# Mutating a minibinder against a DUF2293 domain-containing protein

The target was a DUF2293 domain-containing protein, or possibly one domain of it.

Target sequence: MRRYTGRRRAIARALTALLPMAPYADMEAIRADAGAAHLKTLPPSIAVWLATVAHVRHAHTGYEQLLAEGYDRDAARFFVIDEINAVLTRWRATRLLDPDDDEI

Starting binder sequence: SRKRRKARSVAAQLAIYLNDSIQKLLRGLATDEEAEFIVNIVNRFVRLMIRHGLFEFVDDAREILRLAQELVKDNPELKERVEEIIRYFEENTQ

This is the structural model for those sequences.
């Protein structure tokens, strides 16, 4: 199996462009997630974005605690949008979630 | 619609959360960070209900805004933010 596929390289470039100041451990987690099978049919930049949002939500917000308290996923995702954007802002991300987007 | 049904469910859960959380914070010493989180969620709740026409929540929103005003009364920055949310609410629920 080749170490450097065209898709893996495109993911790495998209990730660096999206998150220039993210910590190394977070970057590696997101890189792995963006290569997941369920994202393989998406353009690399979109796969990286979705993986970034999911990683930050899981690792850097109260999302899991809200689920444990009985909120459903739609509500819990809605609760944590500002926390996600605060993390993305600290990482100098070139894209943020739109709080008014119905498809978060 | 399906989007509106999802928004209604989220709004109901937010209304319960905000009523409970603001009242708890008013009984204790809320940190600026806790108050700011609440104001962010209040803003998102009001915008969600207006965006989807969920006017069954107007009375809930009015009470939540009153509670939020009390929570932030000694924080000028958050007070101004709550007042902006109130203006938006009033402009869109008349």
């Amino acid at each position: 199996m080749r170490r450097y596929t065209g898709r893996r390289r495109a993911i790495a470039r998209a990730l660096t462009a999206l998150l220039p100041m993210a910590p190394y451990a977070d970057m590696e987690a997101i890189r792995a997630d963006a290569g997941a099978a369920h994202l393989k049919t998406l353009p690399p930049s979109i796969a990286v974005w979705l993986a970034t949002v999911a990683h930050v939500r899981h690792a850097h917000t109260g999302y899991e605690q809200l689920l444990a308290e009985g909120y459903d996923r739609d509500a819990a995702r809605f609760f944590v949008i500002d926390e996600i954007n605060a993390v993305l802002t600290r990482w100098r991300a070139t894209r943020l979630l739109d709080p008014d987007d119905d498809e978060i | 619609s399906r989007k509106r049904r999802k928004a209604r469910s989220v709004a109901a859960q937010l209304a319960i959360y905000l009523n409970d959380s603001i009242q708890k914070l008013l009984r204790g010493l809320a940190t600026d960070e806790e108050a700011e989180f609440i104001v962010n969620i209040v803003n998102r709740f009001v915008r969600l209900m207006i965006r989807h026409g969920l006017f069954e929540f107007v009375d809930d929103a009015r009470e939540i805004l009153r509670l939020a005003q009390e929570l932030v009364k000694d924080n000028p920055e958050l007070k101004e933010r709550v007042e902006e949310i109130i203006r938006y609410f009033e402009e869109n629920t008349q």

Every structure and binding outcome below came from prediction, not measurement.

## Candidate 1

Given p.Ser9Asn, p.Val10Phe and p.Phe37Leu, the binder was predicted to bind worse than the starting design, which remained the baseline. In the binder's first helix, Val10 had rested against target Asp74, Ala75 and Phe78, while binder Ser9 and Phe37 only grazed the surface. A phenyl ring may have been too bulky at position 10, but the candidate could not be placed reliably, and no mutation was isolated.

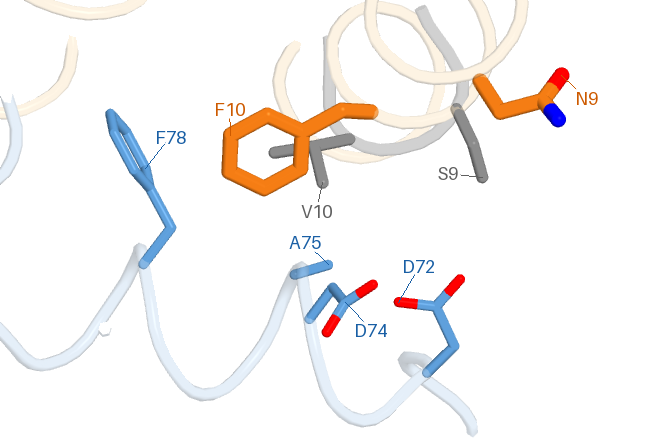
Mutations p.Val10Phe and p.Ser9Asn, with old side chains in gray, new ones in orange, and target Asp72, Asp74, Ala75 and Phe78 in blue. Dashes in these pictures mark polar contacts in a single prediction; the text counts only contacts that most of the models share.

## Candidate 2

If p.Ser9Thr, p.Gln13Ser and p.Arg51Glu were made, the prediction indicated, binding would be severely compromised. Binder Gln13 had hydrogen-bonded to target Asp72, and binder Arg51, in the second helix, had formed a salt bridge with target Asp102. Serine has less reach than glutamine, and glutamate reverses arginine's charge. Either could have mattered, but there was no dependable pose to inspect.

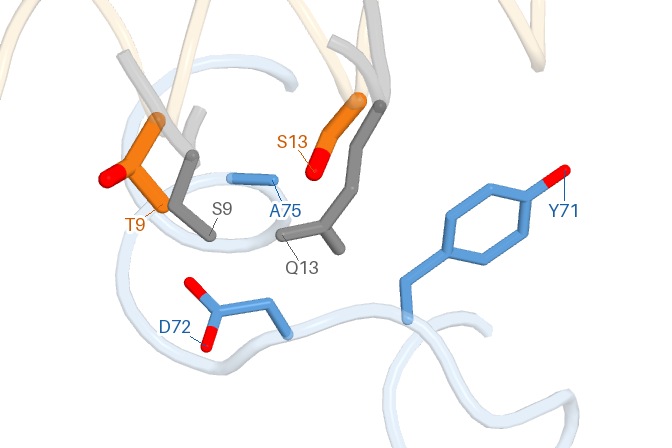
Mutations p.Gln13Ser and p.Ser9Thr with target Tyr71, Asp72 and Ala75.

## Candidate 3

The computed outcome of p.Gln13Lys for target engagement was a large loss. Binder Gln13 had lain against target Tyr71 and Ala75 while hydrogen-bonding to both the backbone and side chain of Asp72. An amide can donate and accept hydrogen bonds, whereas lysine's amine only donates. The new pose was uncertain, but positive charge alone seemed a poor substitute, even beside an aspartate.

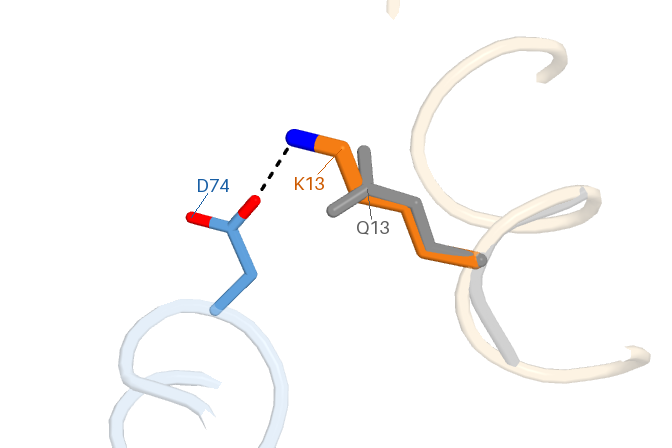
Mutation p.Gln13Lys with target Asp74, the old binder overlaid on the new pose.

## Candidate 4

The p.Arg44Met variant's predicted affinity decreased sharply. From the binder's second helix, Arg44 had leaned on target Phe78 and Ile81 and hydrogen-bonded to the Phe78 backbone. Methionine offers a long nonpolar chain but cannot donate that bond, a plausible cause of the loss, although no trustworthy pose emerged.

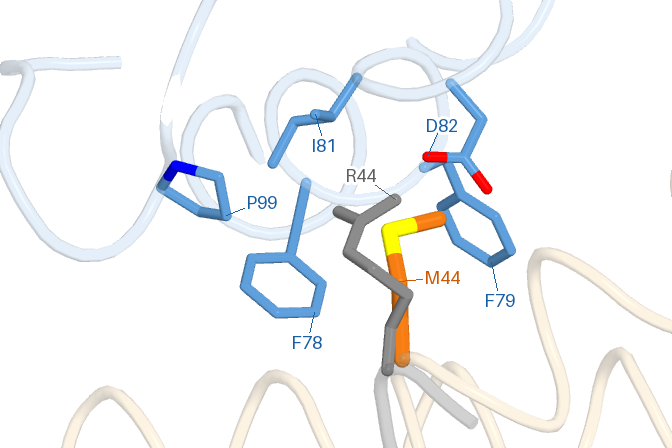
Mutation p.Arg44Met with target Phe78, Phe79, Ile81, Asp82 and Pro99.

## Candidate 5

With p.Lys6Asn, p.Arg44Tyr and p.Arg51Asn, the binder was expected to bind far worse. Both binder arginines had hydrogen-bonded to the target backbone, Arg44 at Phe78 and Arg51 at Asp100, while binder Lys6 had brushed target Asp74. Removing three positive charges opposite an acidic surface may have added to the damage, but the new contacts could not be established.

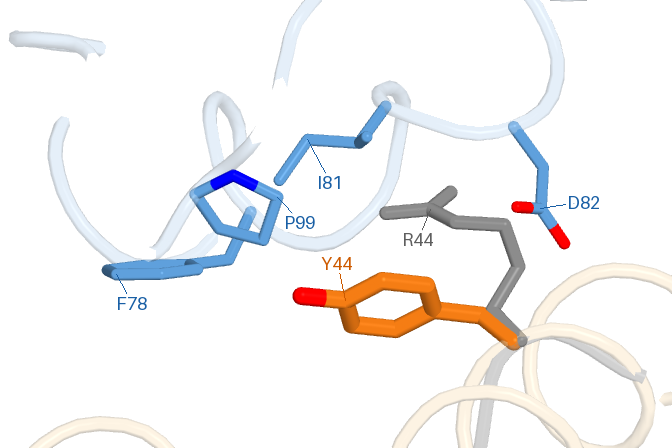
Mutation p.Arg44Tyr with target Phe78, Ile81, Asp82 and Pro99, the old binder overlaid on the new pose.

## Candidate 6

Modelling suggested that p.Ile41Met would improve binding. Position 41, in the binder's second helix, met target Phe79 before and after, and elsewhere binder Lys6 gained contact with target Ile104. Unbranched, flexible methionine may have fitted the aromatic ring better than isoleucine, though the contacts hardly distinguished them. This candidate became the baseline.

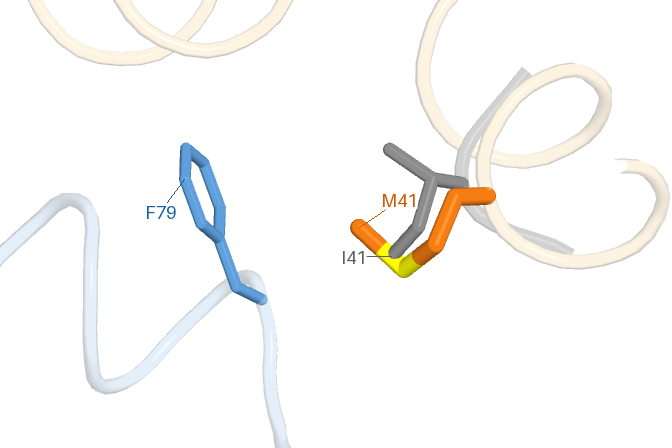
Mutation p.Ile41Met with target Phe79.

## Candidate 7

The predicted result of p.Val10Ile with p.Arg51Glu was an improvement. Binder Ile10 kept valine's partners, target Asp74, Ala75 and Phe78, and its extra carbon may have filled that site better. Binder Glu51 gave up a salt bridge to target Asp100 and put like charges close together. Meanwhile, binder Arg44 traded its hydrogen bond to target Phe78 for a salt bridge with Asp82. Neither mutation could be credited alone, and both entered the baseline.

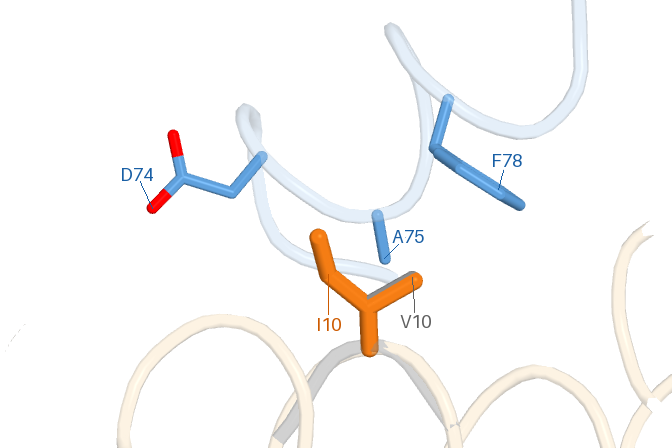
Mutation p.Val10Ile with target Asp74, Ala75 and Phe78.

## Candidate 8

The p.Ile16Val variant's computed affinity was roughly maintained. Ile16, in the binder's first helix, had made no lasting contact, and valine only skimmed target Tyr71. The position appeared too peripheral for one carbon to matter, and the baseline kept isoleucine.

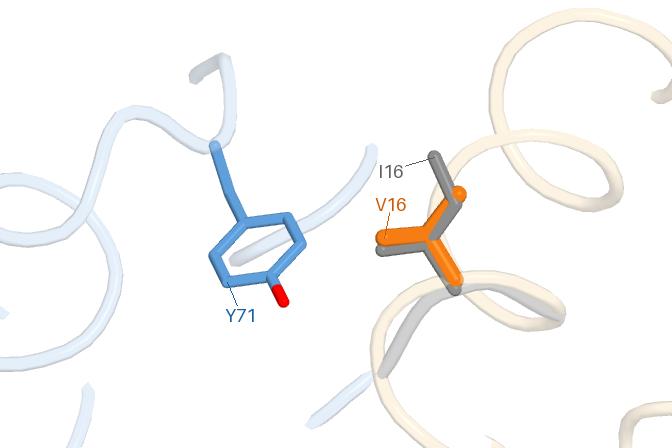
Mutation p.Ile16Val with target Tyr71.

## Candidate 9

Given p.Leu14Gly, the binder was predicted to bind better. Leu14, in its first helix, had pressed against target Phe78 and Phe79, whereas glycine scarcely reached Tyr71 and Phe79. The pose shifted: binder Ile10 gained target Phe79, binder Phe37 gained target Gly62, and binder Tyr17 exchanged target Phe79 for Gly70. Binder Arg44 lost its salt bridge.

Glycine usually costs both packing and helix stability, but here removing a side chain may have let its neighbours settle more favorably. The mutation was carried forward.

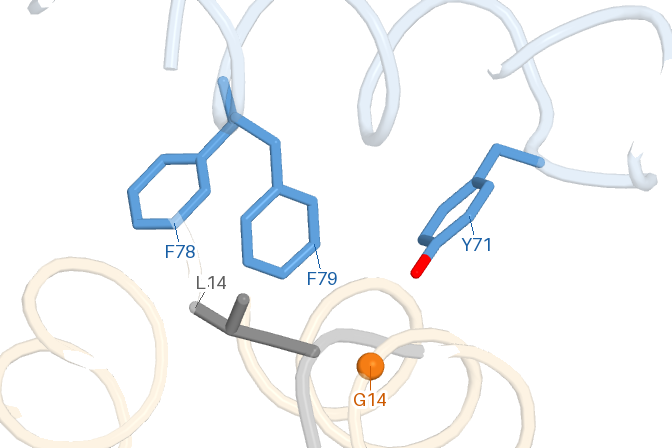
Mutation p.Leu14Gly with target Tyr71, Phe78 and Phe79.

## Candidate 10

If p.His52Phe were made, predicted binding would be essentially untouched. His52, in the binder's second helix, had no consistent partner, while phenylalanine reached target Ile104, as did binder Lys3. Added contact with the last residue of the target sequence apparently counted for little, and the baseline stood.

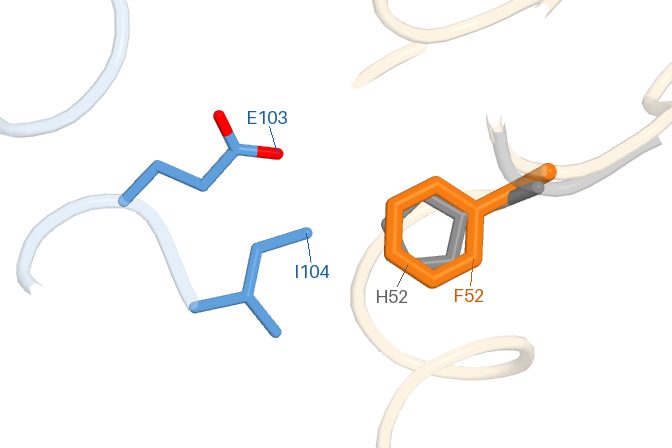
Mutation p.His52Phe with target Glu103 and Ile104.

## Candidate 11

The modelled outcome of p.Glu51Arg for engagement was a loss. Restoring the binder's arginine replaced a like-charge encounter with target Asp100 by packing and a backbone hydrogen bond, which looked favorable. Binder Phe37 did lose target Val80, but the local contacts did not explain the result. Glu51 stayed in the baseline.

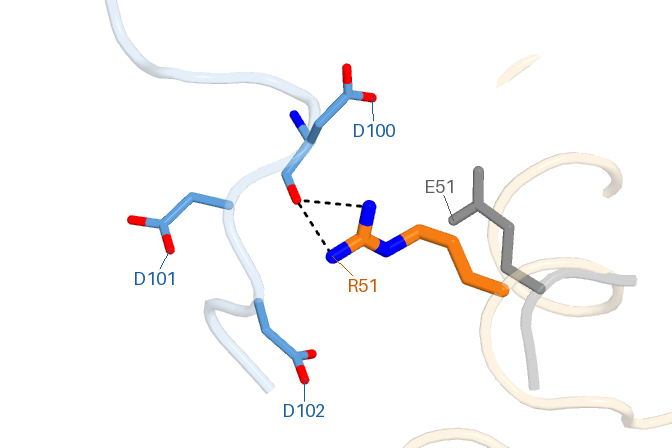
Mutation p.Glu51Arg with target Asp100, Asp101 and Asp102.

## Candidate 12

The p.Met41Ile variant's predicted affinity fell steeply. In the baseline, binder Met41 spanned target Leu66, Tyr71 and Phe79, but isoleucine retained only Phe79. Binder Tyr17 and Phe37 also lost target Gly70 and Val80, respectively, despite new contacts elsewhere. The shorter, branched side chain seemed unable to cover this hydrophobic patch, and methionine was kept.

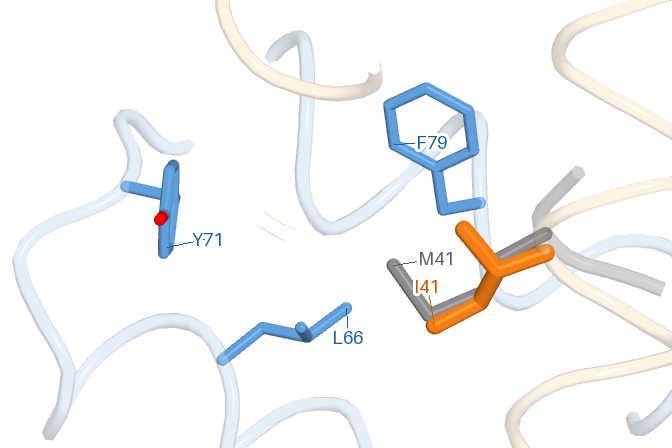
Mutation p.Met41Ile with target Leu66, Tyr71 and Phe79.

## Candidate 13

With p.Leu29Glu, p.Glu51Arg and p.His52Phe, the binder was expected to bind better. Binder Arg51 again lay against target Asp100 and hydrogen-bonded to its backbone. Neither position 29, in a binder loop, nor position 52 made persistent target contact before or after.

On this same baseline, p.Glu51Arg alone had been unfavorable and p.His52Phe about neutral. The gain therefore suggested an indirect effect of Glu29 or an interplay among the mutations, which the contacts did not resolve. All three joined the baseline.

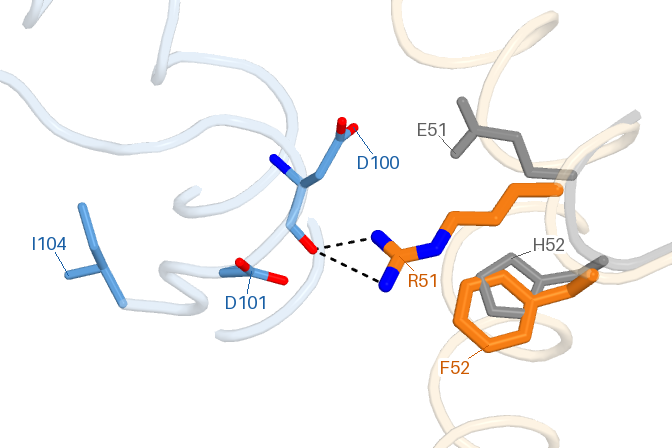
Mutations p.Glu51Arg and p.His52Phe with target Asp100, Asp101 and Ile104.

## Candidate 14

Modelling indicated that p.Leu18Val with p.Leu48Ala would badly compromise binding. In the binder's first helix, position 18 lost its faint contact with target Tyr71. In the second, Ala48 still met target Phe78, but with much less nonpolar surface than leucine. Binder Met41 also lost target Tyr71. Shrinking both leucines may have loosened the interface or the binder's own core, and neither mutation was kept.

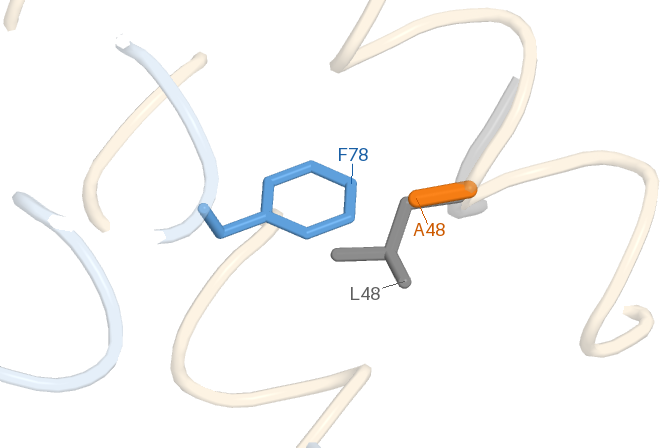
Mutation p.Leu48Ala with target Phe78.

## Candidate 15

The predicted consequence of p.Ile10Asn was a large loss of engagement. Binder Ile10 had nestled among target Asp74, Ala75, Phe78 and Phe79, while asparagine held only Ala75. The two residues are broadly similar in size, so the likely problem was a polar amide facing aromatic rings. The baseline retained isoleucine.

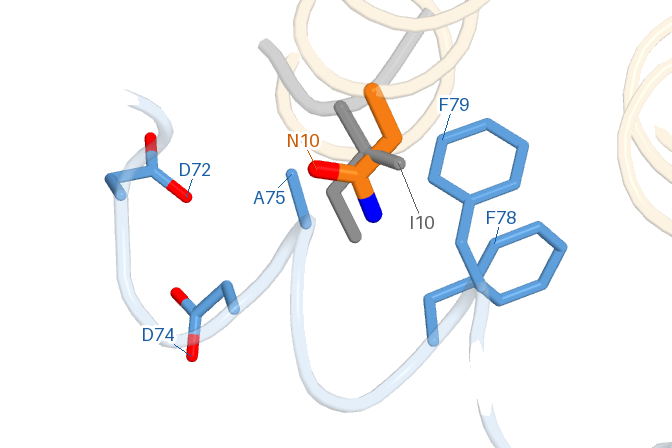
Mutation p.Ile10Asn with target Asp72, Asp74, Ala75, Phe78 and Phe79.

## Candidate 16

When p.Met41Ile was made on the updated baseline, computed affinity again decreased greatly. Isoleucine kept target Phe79 but not Leu66 or Tyr71, and binder Phe45 parted from target Phe79. A new hydrogen bond from binder Tyr17 to target Gln65 evidently did not compensate. The repeat supported the inference that reach mattered here, and Met41 remained.

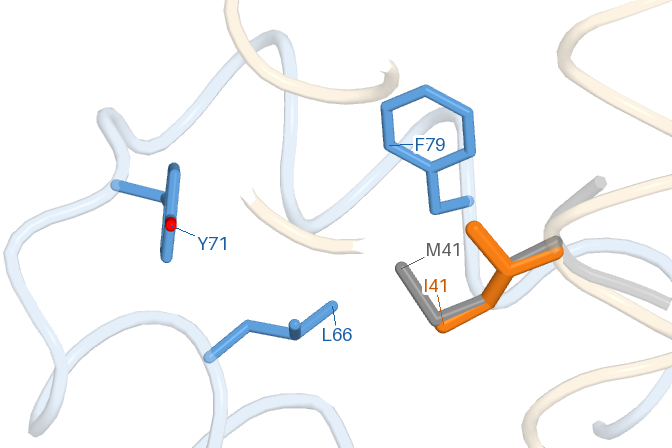
Mutation p.Met41Ile with target Leu66, Tyr71 and Phe79.

## Candidate 17

Given p.Phe37Lys and p.Met41Ile, the binder was predicted to bind worse. Phe37, in its second helix, had covered target Gly62, Leu66, Val80 and Glu83. Lysine kept only Glu83, and binder Ile41 merely grazed target Phe79. Reduced hydrophobic contact was a plausible cause, yet the loss was milder than with p.Met41Ile alone, so lysine could not be blamed in itself. The baseline was unchanged.

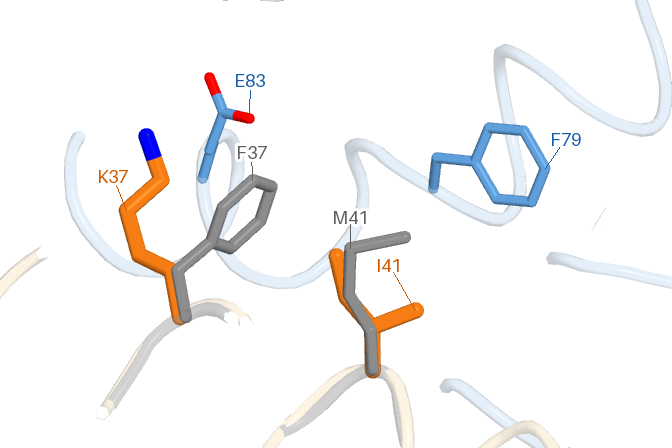
Mutations p.Phe37Lys and p.Met41Ile with target Phe79 and Glu83, the old binder overlaid on the new pose.

## The best design and what the target favored

Candidate 13 ranked best overall, with a confidently modelled interface and far better predicted binding than the start. It carried p.Val10Ile, p.Leu14Gly, p.Leu29Glu, p.Ile41Met and p.His52Phe, with position 51 back at arginine.

Final binder sequence: SRKRRKARSIAAQGAIYLNDSIQKLLRGEATDEEAEFIVNMVNRFVRLMIRFGLFEFVDDAREILRLAQELVKDNPELKERVEEIIRYFEENTQ

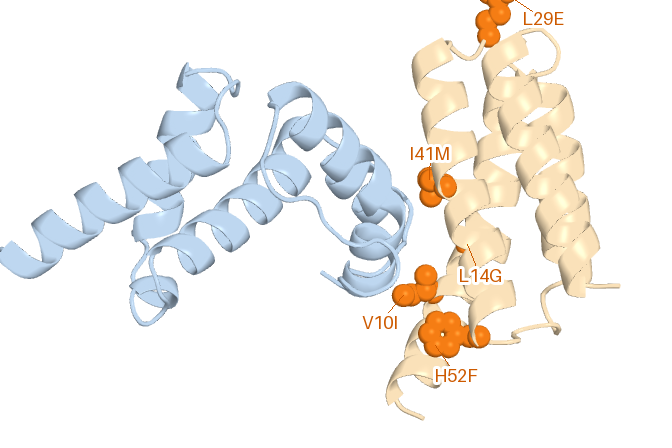
The whole final complex, with the target in pale blue, the binder in pale orange, and side chains that differ from the start as orange spheres.

The predictions favored nonpolar coverage of target Leu66, Tyr71, Phe78 and Phe79. On the binder, that meant an aliphatic residue such as isoleucine at position 10 and a long, flexible methionine at 41, supported by Tyr17, Phe37, Phe45 and Leu48. At position 14, glycine was preferred to leucine, perhaps because it allowed a different seating.

Around this patch, the predictions favored specific hydrogen bonds: binder Gln13 to target Asp72, and binder Arg44 to the target backbone at Phe78 and Pro99. Binder Lys6 and Arg51 met target Asp74 and Asp100, respectively, although the preferred charge at 51 depended on the accompanying mutations. Single mutations at binder positions 16 and 52 made little difference.

The changes to avoid, by these predictions, were polar asparagine at position 10, lysine at 13, branched isoleucine at 41, removal of the arginine at 44, and shrinking the leucines at 18 and 48 together.